Mutational analysis of a minibinder designed against a UPF0102 protein

The site posed the problem of covering nonpolar side chains on a set of strands and adjoining loops while accommodating the backbone polar groups and charged residues among them. The target was the Bacteroidales UPF0102 protein ED352_12635, or possibly one domain of it, and the binder was a 93-residue miniprotein. All structures and binding outcomes described here were computed, and none was measured experimentally.

Target sequence: MAKHNELGQWGEQIAADLLVTKGYAIVERNWRVGNMELDIVAMKGSRIVFVEVKTRSSDFVDPADAVDRRRMMRMVRAAHSYVRSREIPHEVQFDVIIIVGNPESGATPRVEHIADAFLPPLRTVR

Starting binder sequence: QRRALSPRDMAARILRALARSDGKLSVKDQIQSLLAYLGEDDPEVAELFAEFRRRAPSMDDREMIAFVRANLDRFPPEAQPAVERFLEELERQ

The two are predicted to dock like this:
């Protein structure tokens, strides 16, 4: 039960602020329909961008690639549902933002923004 | 030719998306998203965005809306009607 996690909320705000400075327009935060969730939905130019925010209190700890793939597939399913329900004709992009830090430490968090981090499984973007 | 989004189309798209985000984005967040989106390709809107960010901490929602309305003529002309409608929608929130 991590829905009220202060670390995650802190990381999402950092991500949102960063995205806005890069010209992303945030149009959804914490979008939920049933069991589908999207952290941030944004628009940039002619693209709709789905942004996954990963926040850690310490440097990278990689439990398993299969867990990461399962999260990616859930995000893609949620993105498809969002696009269909809103009849969005734009190209889809997936971004990842990784934040390593702690809101109480006073240290500047490390932030990595991986734009266009992976191709959607449904089609090849040329 | 028809592949690029005009300022009118960009404004219409962002404003439709913002209207459907009821309850999750504050007035401040919605204004920031509009200004960020249009400011990517418009230096005047980018400057307005910088001005907004400096002043927003001392403004309430109505003052933020008034600030954007007072600067409406700095948006691309073809986007101005959509921005005006956006401001009307914000006032209803």
């Amino acid at each position: 039960m991590a829905k009220h996690n202060e670390l995650g909320q802190w990381g999402e705000q950092i991500a949102a602020d960063l995205l806005v400075t890069k010209g992303y327009a945030i149009v959804e935060r914490n979008w939920r329909v049933g069991n589908m969730e999207l952290d941030i939905v944004a628009m940039k130019g002619s693209r709709i961008v789905f942004v996954e925010v990963k926040t850690r209190s310490s440097d990278f700890v990689d439990p398993a690639d299969a867990v990461d793939r399962r999260r990616m597939m859930r995000m893609v399913r949620a993105a498809h549902s969002y696009v269909r329900s809103r009849e969005i004709p734009h190209e889809v992009q997936f971004d990842v933002i990784i934040i390593v830090g702690n809101p109480e430490s006073g240290a500047t968090p490390r932030v990595e923004h991986i734009a266009d981090a992976f191709l959607p499984p449904l089609r090849t973007v040329r | 030719q028809r592949r690029a989004l005009s300022p009118r189309d960009m404004a219409a798209r962002i404003l439709r998306a913002l209207a459907r985000s009821d309850g999750k984005l504050s007035v401040k967040d919605q204004i920031q998203s509009l200004l960020a989106y249009l400011g990517e390709d418009d230096p005047e809107v980018a400057e307005l965005f910088a001005e907004f960010r400096r002043r927003a901490p001392s403004m309430d929602d109505r003052e933020m809306i008034a600030f954007v309305r007072a600067n409406l003529d700095r948006f691309p002309p073809e986007a101005q009607p959509a921005v005006e409608r956006f401001l009307e929608e914000l006032e209803r929130q």

In the starting model, the binder's first two helices and their connecting loop lay against the target strand bearing Ala25, Ile26 and Val27. Helix 1 also reached target Arg86 and His90, and helix 2 reached target Met43 to Gly45. Each mutant was made from and compared with the reference, the best design up to that point.

The mutant p.Leu18Ser + p.Gln32Phe + p.Ser33Lys scored far below the starting design in predicted binding. Binder Leu18 had rested on target Val27, Gln32 had grazed target Val20, and Ser33 had packed against target Ala25 while hydrogen bonding to the Ile26 backbone. The mutant could not be placed reliably. Lost nonpolar contact and crowding at the strand were both plausible causes, but the mutations could not be judged separately.

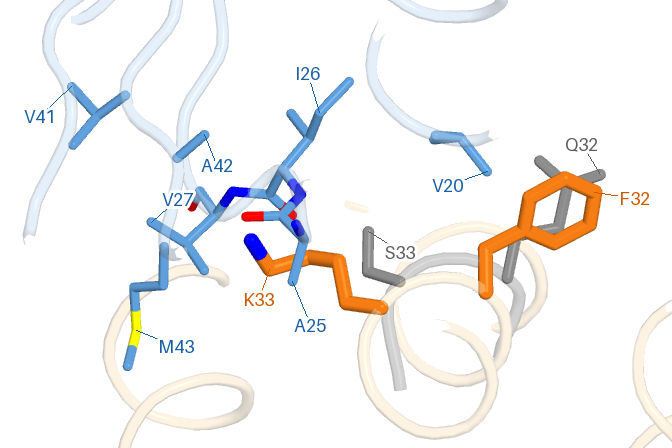
Binder p.Gln32Phe and p.Ser33Lys overlaid on the earlier pose near target Val20, Ala25, Ile26 and Val27, with old side chains in gray, new ones in orange and target residues in blue. Throughout, dashed lines are the polar contacts of just the one model drawn; the discussion ignores those that don't recur across predictions.

With p.Leu25Ile + p.Tyr37Trp + p.Glu40Ala, predicted binding was greatly reduced. Leu25, in the binder's connecting loop, had covered target Ile26, Val27 and Arg29. In helix 2, Tyr37 had contacted target Ala25 and Met43 to Gly45, hydrogen bonding to the Gly45 backbone, while Glu40 was peripheral. No dependable pose emerged. Tryptophan is bulkier than tyrosine and lacks its hydroxyl, but its share of the loss was unknown.

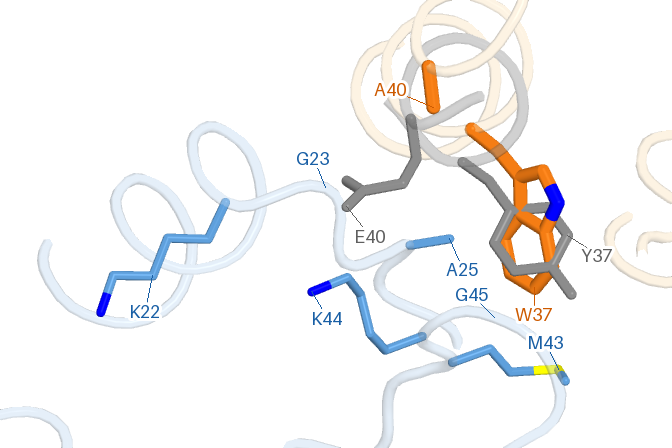
Binder p.Tyr37Trp and p.Glu40Ala near target Gly23, Ala25, Met43, Lys44 and Gly45.

Introducing p.Arg20Gln in helix 1 improved predicted binding. Binder Arg20 had packed against target Arg86, bringing like charges together. Glutamine kept the packing, and the binder backbone at this position now hydrogen bonded to Arg86, a plausible source of the gain. This mutant became the reference.

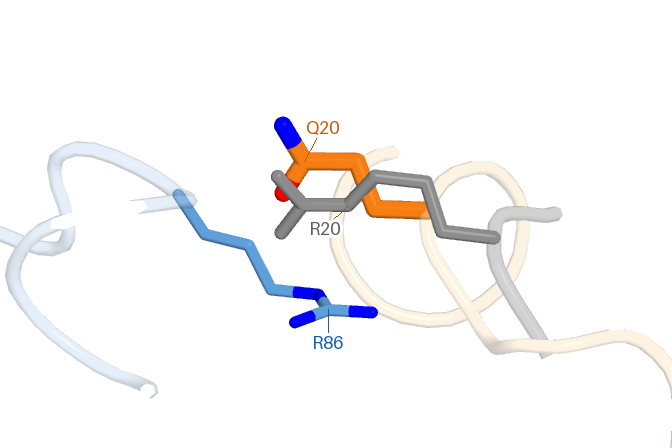
Binder p.Arg20Gln beside target Arg86.

After p.Arg13Gln, also in helix 1, predicted binding was essentially unchanged. Glutamine packed and hydrogen bonded with target His90 as arginine had, suggesting that this contact did not require a positive charge. Binder Glu40 gained a hydrogen bond to the target Gly45 backbone without evident benefit, and the reference was retained.

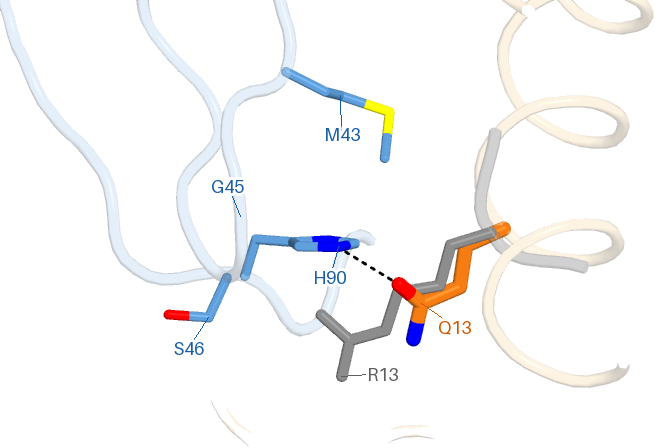
Binder p.Arg13Gln with target Met43, Gly45, Ser46 and His90.

The helix 3 mutation p.Phe49Trp gave weaker predicted binding. Binder Phe49 had touched target Val20, and the larger indole ring reached Thr21 as well. The added contact did not explain the decline, and the mutation was dropped.

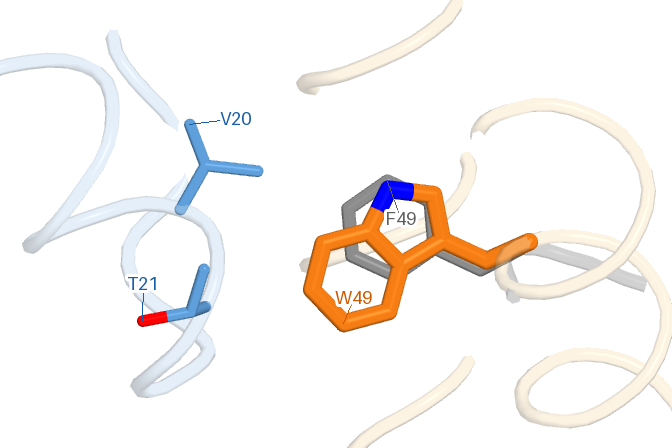
Binder p.Phe49Trp beside target Val20 and Thr21.

On its own, p.Gln32Ser in helix 2 was expected to reduce affinity. Both side chains only brushed target Val20. Elsewhere, binder Tyr37 lost contact with target Lys44, while binder Asp29 gained a salt bridge to target Arg29 and binder Glu40 bonded to the target Gly45 backbone. These mixed changes offered no clear cause, although serine's lower helix propensity may have contributed. Gln32 was kept.

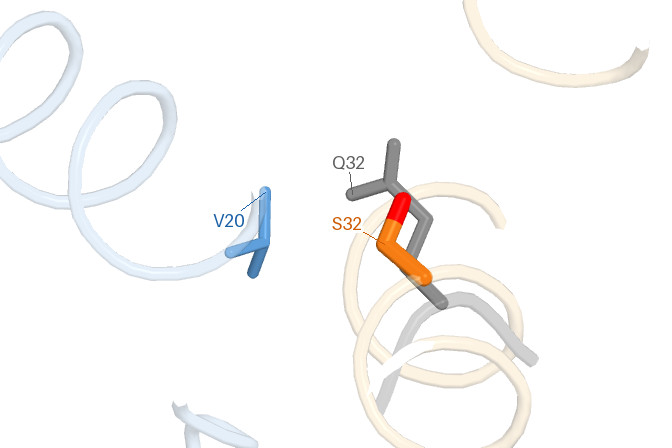
Binder p.Gln32Ser near target Val20.

The mutant p.Arg2Met scored level with the reference. Neither residue, in the binder's N-terminal loop, made a persistent target contact. The salt bridge between binder Asp29 and target Arg29 appeared here too, with no predicted gain.

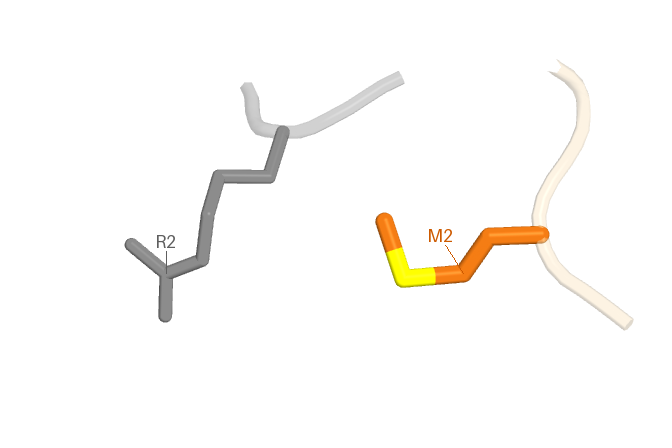
Binder p.Arg2Met, with the old binder overlaid on the new pose and no target residue near enough to draw.

With p.Ala36Ile in helix 2, predicted binding was stronger. Binder Ala36 had reached only target Gly23, whereas isoleucine also packed against Val20 and Ala25. The branched hydrocarbon probably filled a nonpolar patch that a methyl group had left uncovered. Around it, binder Arg16 formed a salt bridge with target Glu87 and binder Glu40 met target Lys44, while binder Phe49 left target Val20 and binder Lys24 neared the like-charged target Arg32. The mutation joined p.Arg20Gln in the reference.

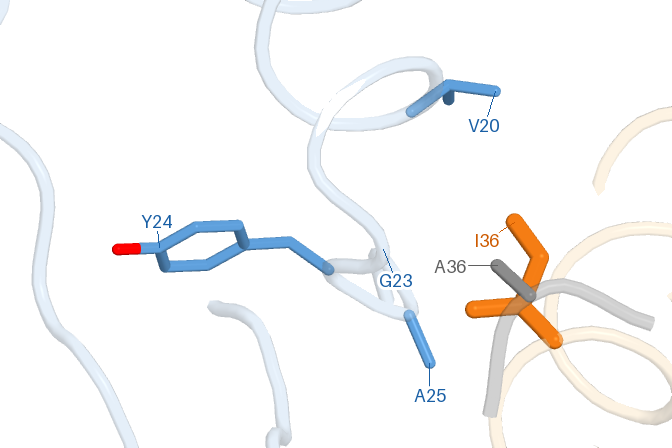
Binder p.Ala36Ile against target Val20, Gly23, Tyr24 and Ala25.

The mutation p.Arg85Gln left predicted binding unchanged. This position in binder helix 5 had no lasting contact with the target before or after, consistent with its charge mattering little.

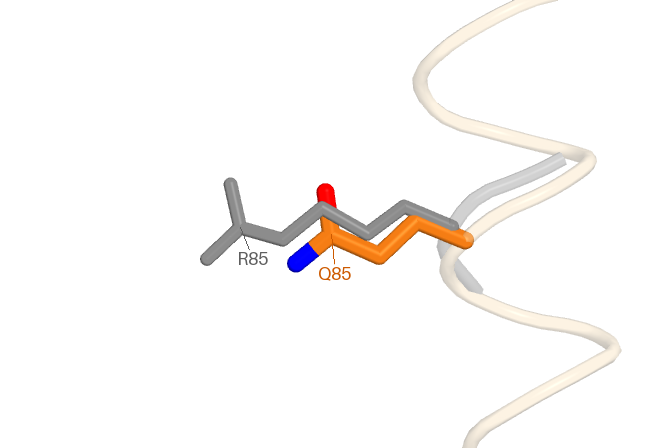
Binder p.Arg85Gln, with no target residue near enough to draw.

For p.Arg2His, predicted binding was comparable to that of the reference. Histidine skimmed target Ser46 and Glu91, where arginine had made no stable contact. Such glancing contact from a terminal loop apparently added little, and Arg2 stayed.

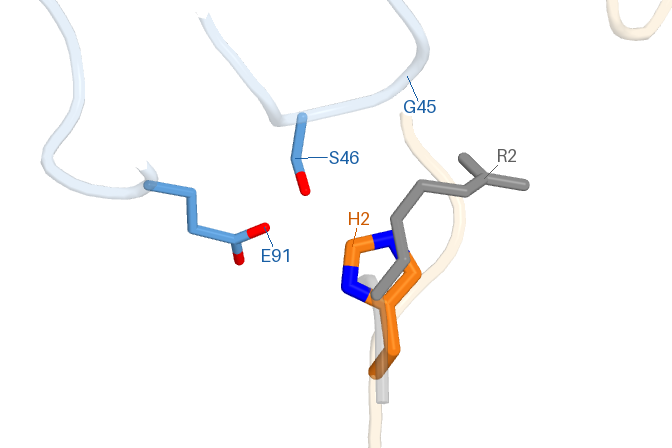
Binder p.Arg2His near target Gly45, Ser46 and Glu91.

In the connecting loop, p.Lys24Arg had no appreciable effect on predicted binding. Binder Lys24 had hydrogen bonded to the backbone of target Asn30 while lying near the positive charge of target Arg32. Arginine only grazed the target from Arg29 to Arg32, so losing the bond may have been offset by reduced repulsion. The reference did not change.

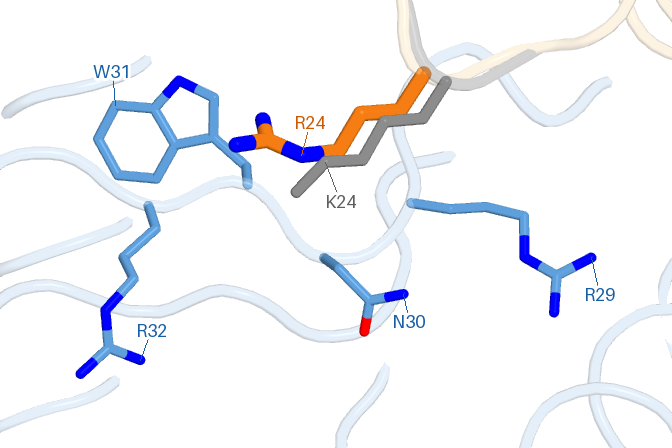
Binder p.Lys24Arg near target Arg29, Asn30, Trp31 and Arg32.

The combination p.Arg13Phe + p.Ala17Leu + p.Lys24Arg scored above the reference in predicted binding. Binder Arg13 had lain on target Pro89 and His90, whereas phenylalanine packed against Met43, Ile88 and His90. Binder Leu17 kept alanine's contact with target Val27 and extended to Ile88. Binder Arg24 exchanged the lysine's bond to target Asn30 for a salt bridge with Glu28, although it lay near the like-charged Arg86.

Elsewhere, binder Asp29 paired with target Arg29, and binder Leu25 and Ile36 broadened their packing, while binder Arg16 and Ser21 lost polar contacts. Since p.Lys24Arg alone had been neutral, greater nonpolar coverage by helix 1 was a reasonable explanation. However, Arg24 sat differently here, and no single mutation could be credited. All three were carried forward.

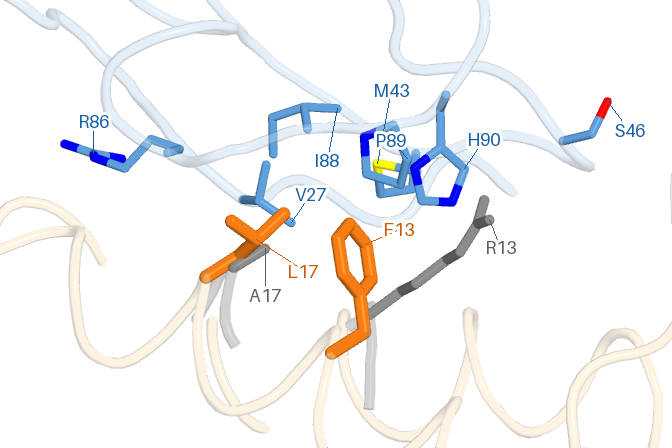
Binder p.Arg13Phe and p.Ala17Leu against target Val27, Met43, Ile88, Pro89 and His90.

Predicted binding was unaltered by p.Glu47Ala. Neither side chain at this position in binder helix 3 engaged the target consistently, and the mutation was not adopted.

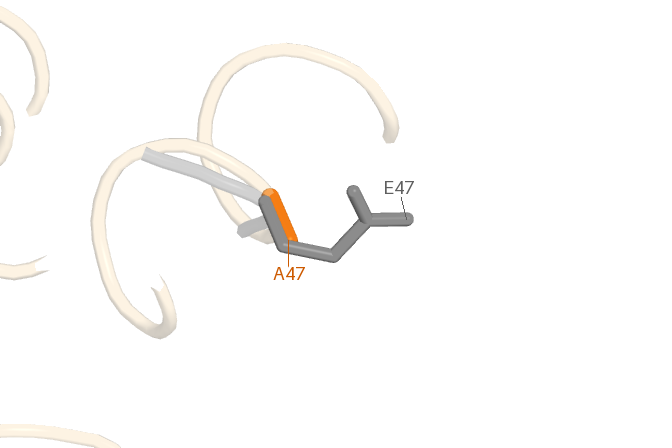
Binder p.Glu47Ala, with no target residue near enough to draw.

The helix 2 mutation p.Ser33Leu was expected to reduce affinity sharply. Leucine packed on target Ala25 and Val27 but could not replace serine's hydrogen bond to the Ile26 backbone. The binder shifted, separating its Leu17 from target Ile88, its Leu18 from target Val27 and its Arg24 from target Glu28. The position appeared to need a small hydrogen-bonding side chain, an inference also consistent with the earlier mutant containing p.Ser33Lys. Serine was retained.

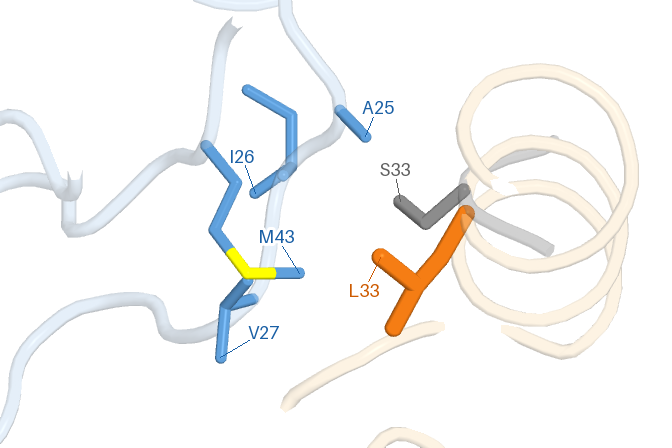
Binder p.Ser33Leu against target Ala25, Ile26, Val27 and Met43.

The mutant p.Gln20Ile scored below the reference in predicted binding. Isoleucine still packed on target Arg86, but the hydrogen bond from the binder backbone was gone. Binder Phe13 lost target Ile88, binder Arg24 traded its salt bridge with target Glu28 for a bond to the Asn30 backbone, and binder Asp22 approached the like-charged target Glu28. Branching close to the backbone may have disturbed the seating of helix 1, and the mutation was discarded.

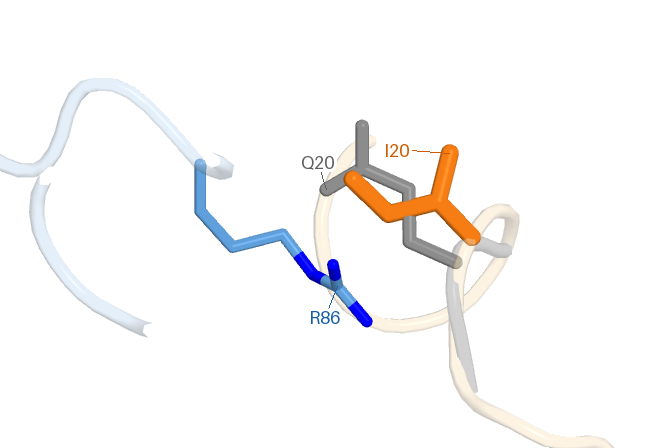
Binder p.Gln20Ile beside target Arg86.

With p.Gln20Lys, predicted binding was about equal to that of the reference. Lysine preserved both the packing and the backbone hydrogen bond with target Arg86. Binder Leu17 also reached that arginine, while binder Leu25 lost contact with target Glu28. Because lysine is positive, charge removal alone was unlikely to explain the earlier benefit of p.Arg20Gln. The backbone bond, present with glutamine and lysine but absent with arginine and isoleucine, fitted the series better. Gln20 remained.

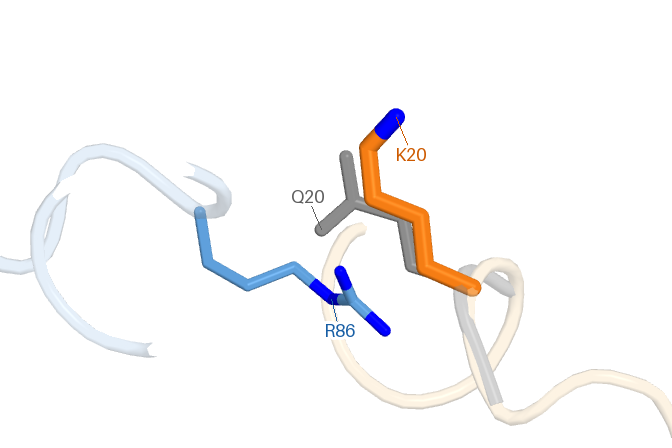
Binder p.Gln20Lys beside target Arg86.

In helix 2, p.Asp29Thr made no clear difference to predicted binding. Binder Asp29 had formed a salt bridge with target Arg29, and threonine packed on target Ile26 instead. The ion pair thus appeared replaceable, and the reference stood.

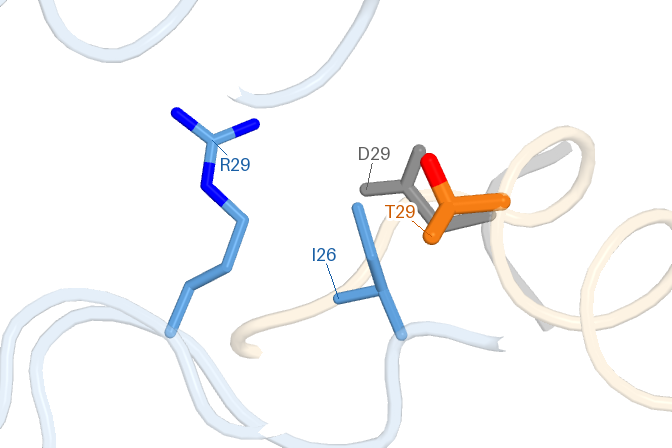
Binder p.Asp29Thr near target Ile26 and Arg29.

For p.Leu25Lys + p.Asp29Pro + p.Ile36Arg, predicted binding was much weaker. Binder Leu25 had covered target Val27 to Arg29, binder Asp29 had paired with target Arg29, and binder Ile36 had covered target Val20 and Gly23 to Ala25. The mutant had no credible binding pose. Charges in place of nonpolar packing residues, or proline's constraint on helix 2, could have been responsible, but their effects were not separable.

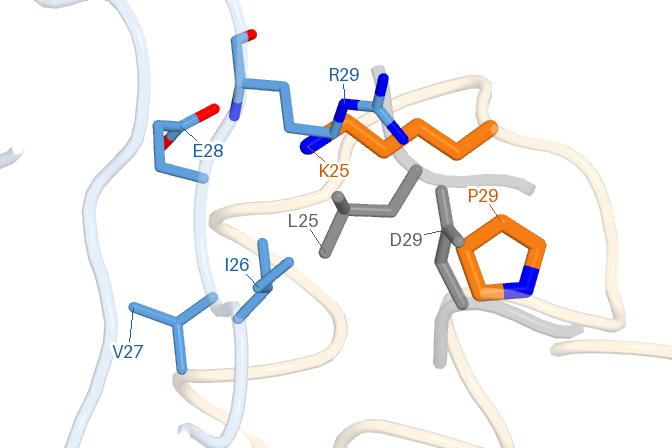
Binder p.Leu25Lys and p.Asp29Pro overlaid on the earlier pose near target Ile26, Val27, Glu28 and Arg29.

The best design overall was p.Arg13Phe + p.Ala17Leu + p.Arg20Gln + p.Lys24Arg + p.Ala36Ile. Its interface was modelled with confidence, and its predicted binding was far stronger than that of the starting design.

Final binder sequence: QRRALSPRDMAAFILRLLAQSDGRLSVKDQIQSLLIYLGEDDPEVAELFAEFRRRAPSMDDREMIAFVRANLDRFPPEAQPAVERFLEELERQ

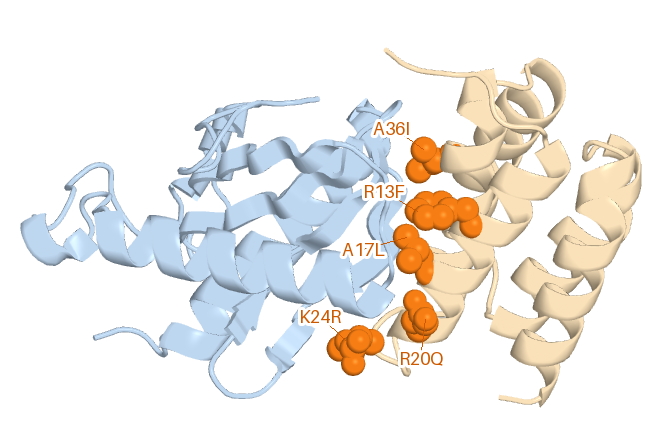
The final complex, with the target in pale blue, the binder in pale orange and side chains that differ from the start as orange spheres.

Taken together, the predictions favored nonpolar coverage around a small polar anchor. That anchor was binder Ser33, bonded to the target Ile26 backbone. On one side, binder Ile36 covered target Val20 and Gly23 to Ala25, and binder Tyr37 met target Met43. On the other, binder Phe13, Leu17, Leu18 and Leu25 spread over target Val27, Met43, Ile88 and His90, although none of these binder residues was tested alone. At binder position 20, the models preferred glutamine or lysine, whose long, flexible chains allowed a backbone hydrogen bond to target Arg86. Salt bridges from binder Arg24 and Asp29 lined the interface but gave no demonstrated advantage of their own, and the changes tried at binder positions 2, 47 and 85 were neutral.

The predictions argued against bulk at binder position 33, isoleucine at 20, serine at 32 and tryptophan at 49, and, less conclusively, against charged residues at 25 and 36. Larger side chains appeared useful where they covered nonpolar target surface while leaving the hydrogen bonds at binder positions 20 and 33 intact.